Interviewer: The target is cytidine deaminase from Acidithiobacillaceae: MNTPLIASEISEAVLAQLRKAAEEMLQRAYAPYSHFPVGAALLTGSGRIFQGCNIENAAYPSGLCAEAVAIGQMIATLGSRPIRAAYIACKGHSPAWPCGSCRQRLNEFASPTMWVYTATLAGSPQRMAFSDLLPNSFGAMNLQKGGCQ

The starting antibody Fv, numbered sequentially along each chain, is: VH: EVQLQESGPSLVKPSQTLSLTCSVTGDSITSGLWSWIRKFPGNKLEYMGYINPSGDTDYHPSLKSRISITRDTSKNQYYLQLNSVTTEDTATYYCARTEEGYWGQGTSVTVSS VL: DIVLTQSPATLSVTPGDSVSLSCRASQSIAKELHWYQQKSHESPRLLIKYANQLVSGIPSRFSGSGSGTDFTLSINSVETEDFGMYFCQQEFDLPLTFGGGTKLEIK

Structure prediction before any mutation:
Amino acid sequence: MNTPLIASEISEAVLAQLRKAAEEMLQRAYAPYSHFPVGAALLTGSGRIFQGCNIENAAYPSGLCAEAVAIGQMIATLGSRPIRAAYIACKGHSPAWPCGSCRQRLNEFASPTMWVYTATLAGSPQRMAFSDLLPNSFGAMNLQKGGCQ
Amino acid sequence: EVQLQESGPSLVKPSQTLSLTCSVTGDSITSGLWSWIRKFPGNKLEYMGYINPSGDTDYHPSLKSRISITRDTSKNQYYLQLNSVTTEDTATYYCARTEEGYWGQGTSVTVSS
Amino acid sequence: DIVLTQSPATLSVTPGDSVSLSCRASQSIAKELHWYQQKSHESPRLLIKYANQLVSGIPSRFSGSGSGTDFTLSINSVETEDFGMYFCQQEFDLPLTFGGGTKLEIK
Repeated sequence: MNTPLIASEISEAVLAQLRKAAEEMLQRAYAPYSHFPVGAALLTGSGRIFQGCNIENAAYPSGLCAEAVAIGQMIATLGSRPIRAAYIACKGHSPAWPCGSCRQRLNEFASPTMWVYTATLAGSPQRMAFSDLLPNSFGAMNLQKGGCQ
Repeated sequence: EVQLQESGPSLVKPSQTLSLTCSVTGDSITSGLWSWIRKFPGNKLEYMGYINPSGDTDYHPSLKSRISITRDTSKNQYYLQLNSVTTEDTATYYCARTEEGYWGQGTSVTVSS
Repeated sequence: DIVLTQSPATLSVTPGDSVSLSCRASQSIAKELHWYQQKSHESPRLLIKYANQLVSGIPSRFSGSGSGTDFTLSINSVETEDFGMYFCQQEFDLPLTFGGGTKLEIK
């Protein structure tokens, strides 16, 4: 907490792997209602990559975002662990950052120096620190001792 | 039970290429990250790089210009190639899947004339 | 690269003693630290993962603690089979790195 964290750059090779995984999922997305397919890829600290795509539902609250699906794959495979980076791919003219619900889901597993990338198929990725996407977040510490201080 | 075993030469001449094989049983080499790690005579361990389920690789920056990790999924093997070796590459080489703590026995490689 | 500094370099003890081995990271790595044991003529053996999670099959006399930059491996009542090298390893960011090791030897 008192020592600033310095995030290492994600290597060009690893970023390309994340992009490939997210774009692959973009093409498998089930988005018949919004017509807005999203693919996501998550990087662990060790270099593992997990992927997911949005799965819409006619009852919209029952849908799953791409990030939730990727988290599910990660945990089912390796158990819980910090996410070092996330890559979000979508179609259209501008990239889409995770929605508020998806930011909260990512927050549960975000490493302190997590990067989030977003890009369209044709565009260059944009990058933001997760702490900037979800500042002053509600998390596990709020449910432990001293949560309302 | 997952087992890993290294094989290859124990002596390589300077400037030549070190080539090692890791044979894996008990799991598919497409199921996780498969790494090469080496231990120098002073007990220093160095993570060299990995090959992932899709066949993509990432390498330690200090080795990137001369390292290659490849695989043959039909034999369930993955390989290390280290070009232009010097005596400073003398080490025990391990193949490993560190996420689960699986390591081979290690193979000692000496680089000398 | 994240540097892991282990201390002491050598620790001489009598069987039955309780000991602590230190690993300090050059930056916060949260709890992404693992401990390995390596005895002579053996491959590394994973003891503790994620700072404090004892691996199945490892004796309960081993435990880990710490987060951020300071981590400790504790051995309660050292047995003769425990001496050898101990390494910490971080899994927080690439490249993965190891500490320089602590040699636990019989006094």

Designer: Every structure and effect described here comes from computational prediction, not measurement.

Interviewer: With heavy-chain L33→P and N52→F and light-chain F92→I, is the variant predicted to hold onto the target as well as before?

Designer: No, far less well. Heavy-chain L33 rests against target G47 and R48, and N52 hydrogen-bonds to target Q17, which phenylalanine's side chain cannot do. Light-chain F92 only grazes the target. The variant has no reliable pose, so the cause stays open.

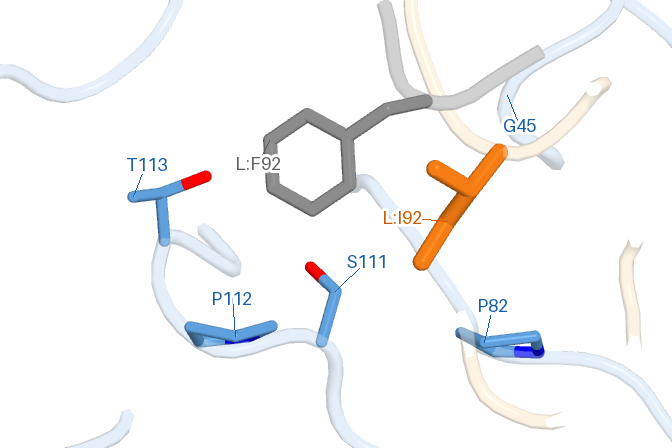
Light-chain F92→I near target P82, S111 and P112, with the old side chain gray, the new one orange and target residues blue. Each close-up shows one of several predicted models, with close polar atoms joined by dashes; the text follows the consensus of the predictions, so the two can differ.

Interviewer: Do heavy-chain E99→D and light-chain F92→M improve predicted recognition?

Designer: Yes, greatly. The shorter D99 keeps the salt bridge to target R48, though it loses packing there and on L78. M92 settles against target P82 and S111, perhaps because a flexible chain fits better than a ring. Light-chain E32 also gains a salt bridge to target R81. Neither substitution can take sole credit, and the variant becomes the parent sequence.

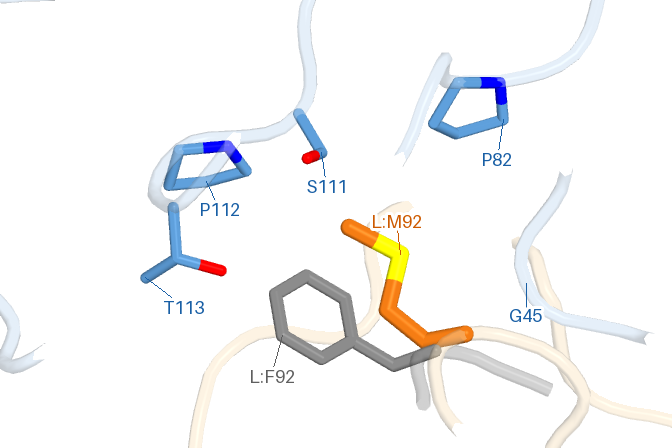
Light-chain F92→M beside target P82, S111 and P112.

Interviewer: Would heavy-chain Y50→S and D56→E with light-chain Y50→R help or hurt?

Designer: Hurt badly, by prediction, leaving no dependable pose. In the parent sequence, heavy-chain Y50 hydrogen-bonds to target Q17 and D56 pairs with target K20. Serine may fall short of Q17, while the new light-chain arginine could repel target R81, which tyrosine contacts.

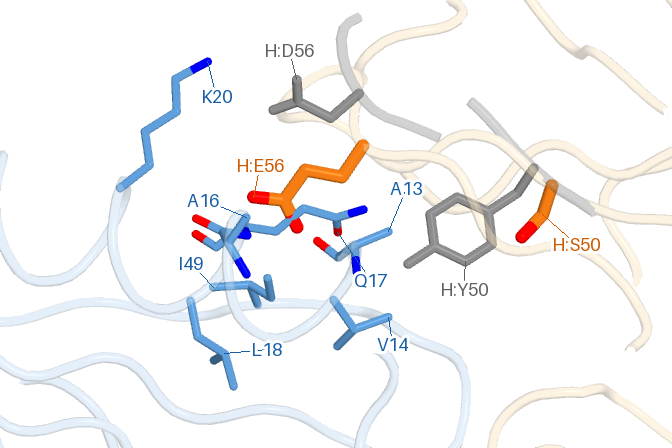
Heavy-chain D56→E and Y50→S overlaid on the parent's pose near target Q17 and K20.

Interviewer: Is weaker binding predicted with heavy-chain S31→R and light-chain M92→F?

Designer: Yes, it is predicted to be much weaker. Neither residue at heavy-chain 31 makes a steady contact. The restored phenylalanine lies against target S111 and P112 instead of P82 and S111, and light-chain E32 loses its bridge to target R81. That suggests methionine fits better, although the arginine could contribute.

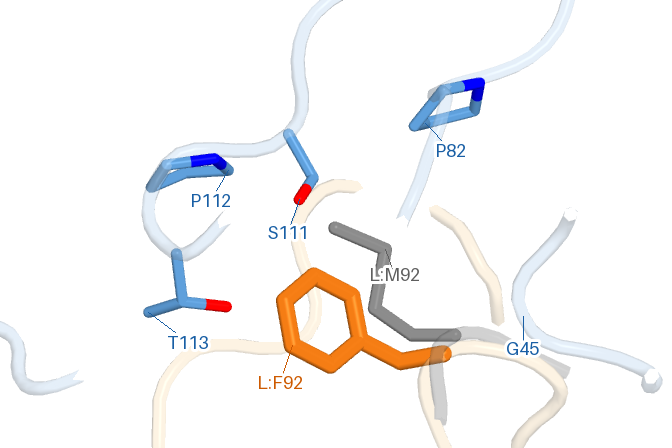
Light-chain M92→F beside target P82, S111 and P112.

Interviewer: How is the hold predicted to fare with heavy-chain P53→E and light-chain A30→L and D93→Y?

Designer: It improves. E53 forms a salt bridge with target R48, where proline had no steady contact. L30 covers target P82 and P112, whereas alanine just brushed P82. Y93 gives up a salt bridge to target R84 but lies against A7, S8 and R84 and hydrogen-bonds to T113. All three enter the parent sequence.

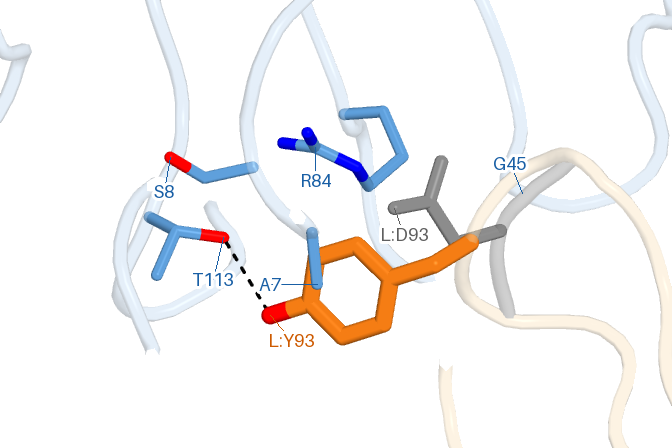
Light-chain D93→Y among target A7, S8, R84 and T113.

Interviewer: Does modelled recognition improve with heavy-chain L33→T and D56→Y and light-chain M92→D?

Designer: No, it worsens sharply, and no trustworthy pose emerges. Tyrosine cannot keep D56's salt bridge to target K20. The other two put small polar groups where L33 meets target G47 and R48 and M92 meets target P82 and R84, probably weakening the packing.

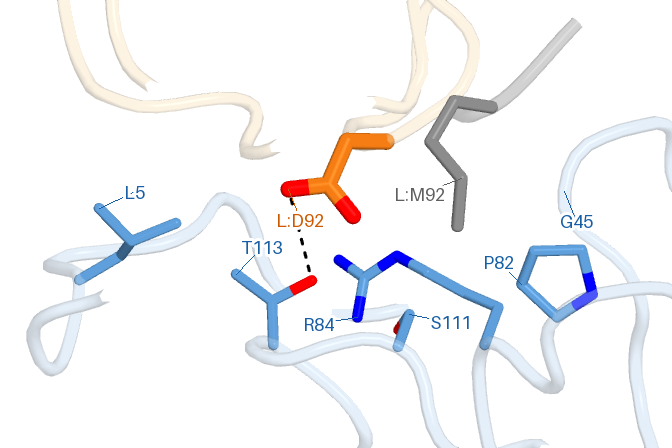
Light-chain M92→D near target P82 and R84.

Interviewer: Should heavy-chain D58→Y and light-chain M92→Y help or hurt?

Designer: Hurt, the prediction says. D58 hydrogen-bonds to target S11 and touches V14, while Y58 only skims them. Y92 gains hydrogen bonds to target R84 and T113 but leaves P82. Meanwhile light-chain Y93 loses target A7 and T113, and E32 loses its R81 bridge, so the new bonds seem to come at their neighbors' expense.

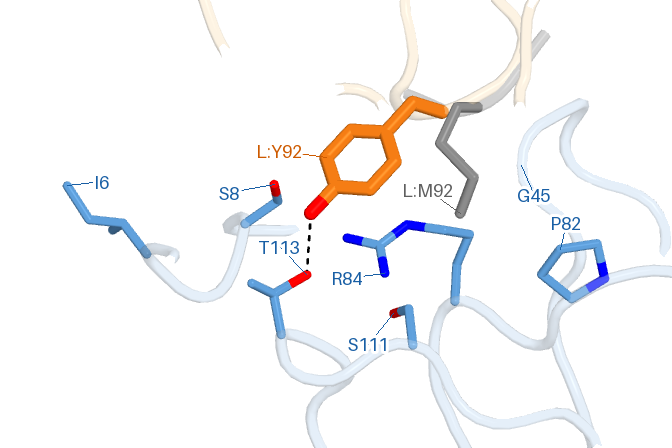
Light-chain M92→Y near target P82, R84 and T113.

Interviewer: Is weaker binding expected with heavy-chain E53→W and light-chain Y93→P?

Designer: Yes, far weaker binding is predicted, with no settled pose. Tryptophan removes the charge that pairs with target R48. Proline lacks tyrosine's reach toward target A7, R84 and T113, and may also distort the loop.

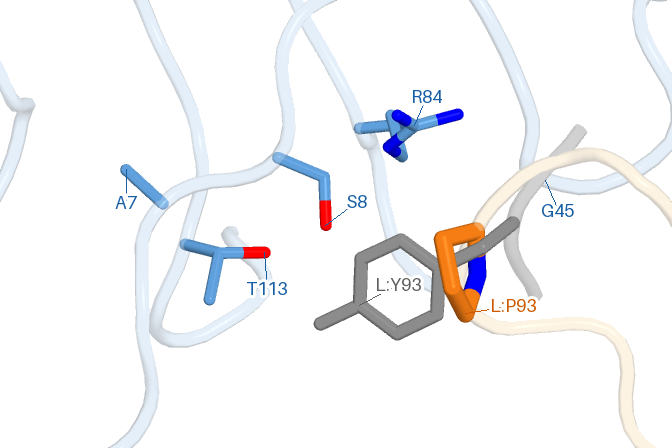
Light-chain Y93→P near target A7, R84 and T113.

Interviewer: With light-chain L30→I and E91→L, is the variant expected to hold on as well?

Designer: Yes, and even better. I30 keeps target P82 and P112 and adds S111. L91 lies against target S46 as glutamate did, but now their backbones share a hydrogen bond. Heavy-chain D99 also gains a hydrogen bond to target S46 and packing on L78. The loops may simply seat more closely, and both substitutions join the parent sequence.

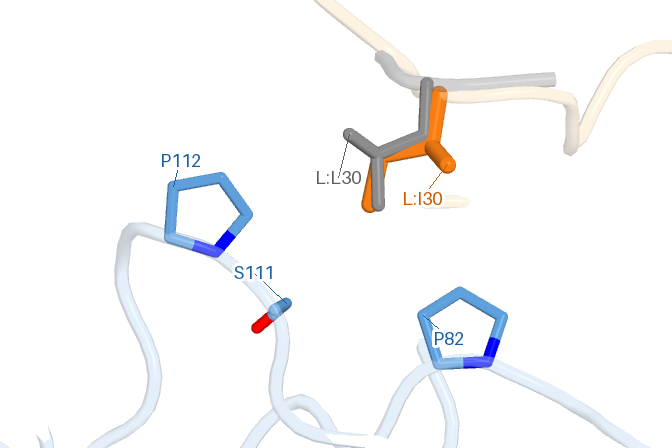
Light-chain L30→I beside target P82, S111 and P112.

Interviewer: Do heavy-chain Y50→S and light-chain Y50→H confer better predicted recognition?

Designer: No, much worse, and the pose becomes uncertain. The heavy-chain tyrosine hydrogen-bonds to target Q17 and covers Q17 and G47, while the light-chain one leans on target R81. Both replacements are smaller and probably leave gaps.

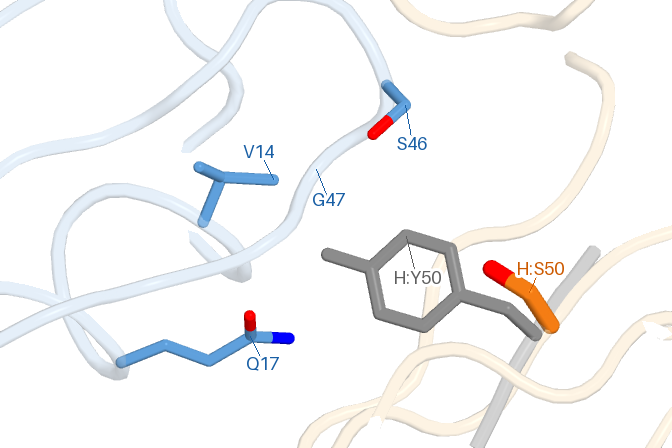
Heavy-chain Y50→S overlaid on the parent's pose near target Q17 and G47.

Interviewer: Would light-chain L91→E and Y93→D help or hurt the modelled interaction?

Designer: Hurt. E91 still hydrogen-bonds to target S46, but the bond between backbones goes, as do heavy-chain D99's contacts with target S46 and L78. D93 recovers the salt bridge to target R84 while giving up A7 and T113. Charge apparently does not repay those losses.

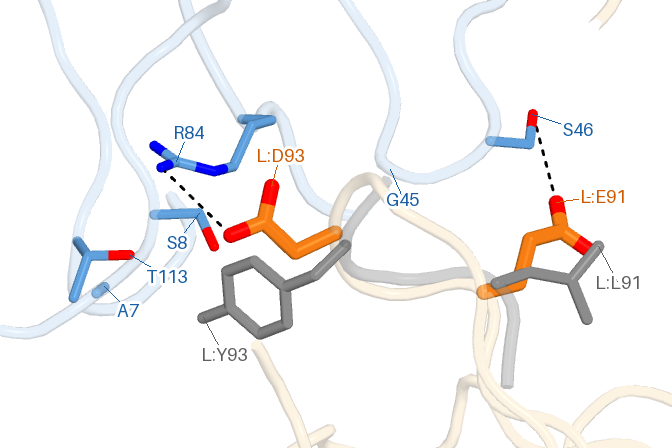
Light-chain Y93→D and L91→E near target S46, R84 and T113.

Interviewer: Are heavy-chain D56→S and D99→E with light-chain Y93→N predicted to give weaker binding?

Designer: Yes, weaker binding is expected. S56 still touches target Q17 but loses the K20 salt bridge. N93 trades tyrosine's packing and T113 bond for hydrogen bonds to target S8 and R84. E99 keeps all of aspartate's partners, so the other two look the likelier causes.

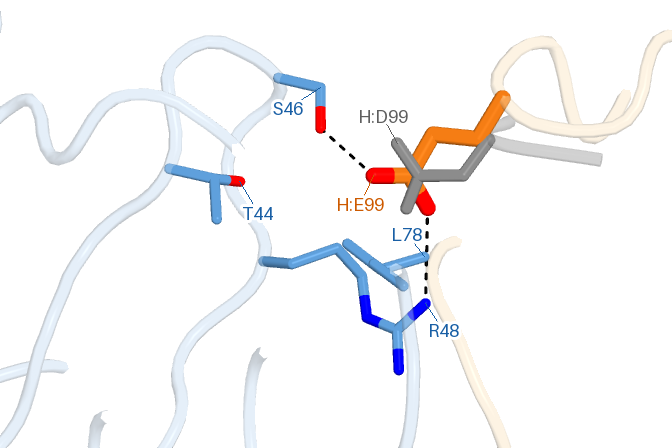
Heavy-chain D99→E among target S46, R48 and L78.

Interviewer: Is the hold predicted to stay as firm with light-chain E32→Y and M92→L?

Designer: No, it is far looser, without a credible pose. Tyrosine cannot reproduce E32's salt bridge to target R81, and branched leucine may fit less readily than methionine against target P82 and R84.

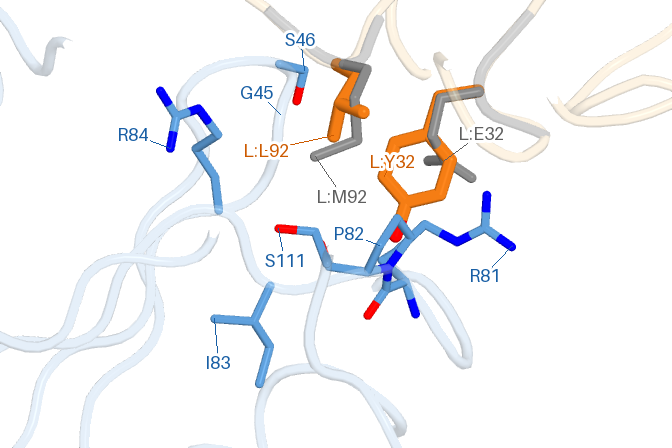
Light-chain M92→L and E32→Y overlaid on the parent's pose near target R81, P82 and R84.

Interviewer: Does predicted recognition benefit from heavy-chain Y50→F and D99→P with light-chain L96→E?

Designer: No, it deteriorates greatly. Phenylalanine lacks the hydroxyl for bonding to target Q17, proline removes the acid facing target R48, and glutamate puts a charge where leucine meets target S46. With no reliable pose, these effects cannot be separated.

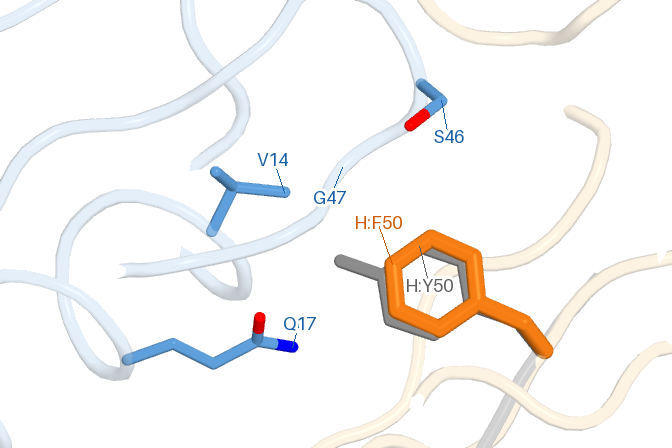
Heavy-chain Y50→F overlaid on the parent's pose near target Q17 and G47.

Interviewer: Are heavy-chain N52→H and D58→A with light-chain L96→F expected to help or hurt?

Designer: Hurt severely, again leaving the pose in doubt. N52 only grazes target Q17 by now, so its contacts explain little. Alanine cannot keep D58's hydrogen bond to target S11, and phenylalanine may crowd target S46.

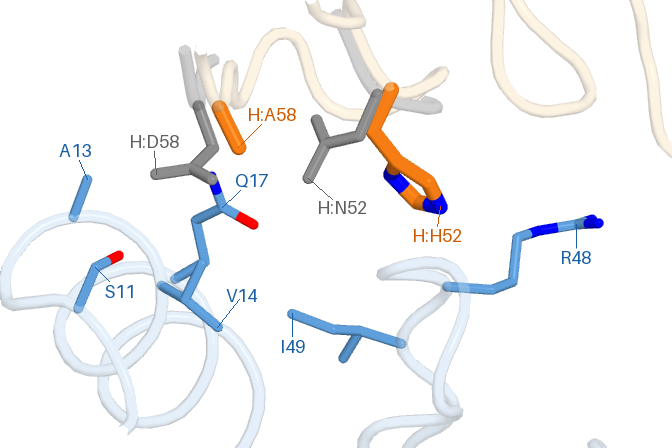
Heavy-chain N52→H and D58→A overlaid on the parent's pose near target S11, V14 and Q17.

Interviewer: Is weaker binding expected from heavy-chain L33→A and light-chain Y93→P?

Designer: Yes, the prediction is far weaker, with no convincing pose. Alanine probably leaves a gap against target G47 and R48, while proline again removes the ring that reaches target A7, R84 and T113.

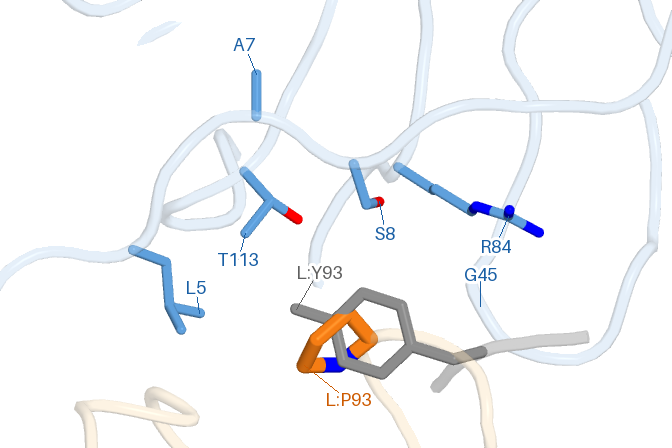
Light-chain Y93→P beside target A7, R84 and T113.

Interviewer: Which design comes out best overall?

Designer: The parent sequence from step nine, carrying heavy-chain P53→E and E99→D and light-chain A30→I, E91→L, F92→M and D93→Y. It has a confident modelled interface and is predicted to bind far better than the start: VH: EVQLQESGPSLVKPSQTLSLTCSVTGDSITSGLWSWIRKFPGNKLEYMGYINESGDTDYHPSLKSRISITRDTSKNQYYLQLNSVTTEDTATYYCARTDEGYWGQGTSVTVSS VL: DIVLTQSPATLSVTPGDSVSLSCRASQSIIKELHWYQQKSHESPRLLIKYANQLVSGIPSRFSGSGSGTDFTLSINSVETEDFGMYFCQQLMYLPLTFGGGTKLEIK

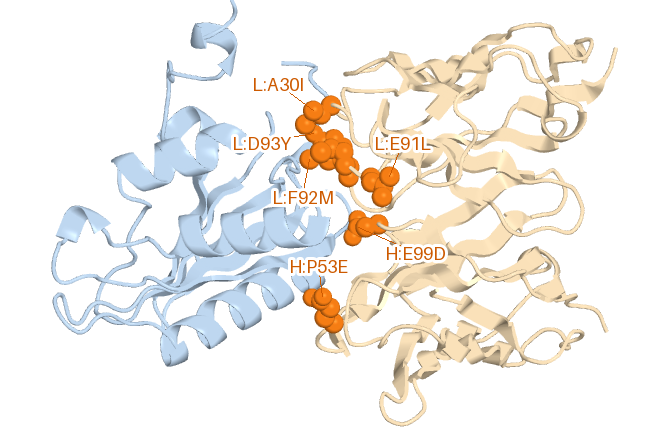
The final complex, with the target pale blue, the binder pale orange and side chains that differ from the start as orange spheres.

Interviewer: What does this target want from a binder?

Designer: The predictions favor acids facing its basic residues: heavy-chain E53 and D99 at target R48, heavy-chain D56 at K20, and light-chain E32 at R81. Target R84 is the exception, where light-chain Y93, which also reaches A7 and T113, appears preferable to aspartate.

They favor nonpolar side chains around the target's loops: light-chain I30 and flexible M92 at P82, light-chain L91 and L96 at S46, and heavy-chain L33 at G47 and R48. Heavy-chain Y50 and D58 supply hydrogen bonds to target Q17 and S11, and light-chain Y50 covers target R81.

They disfavor removing those salt bridges, shrinking heavy-chain L33 or either Y50, and placing rings at light-chain 92 or proline at light-chain 93. Because substitutions always come in groups, each preference remains an inference.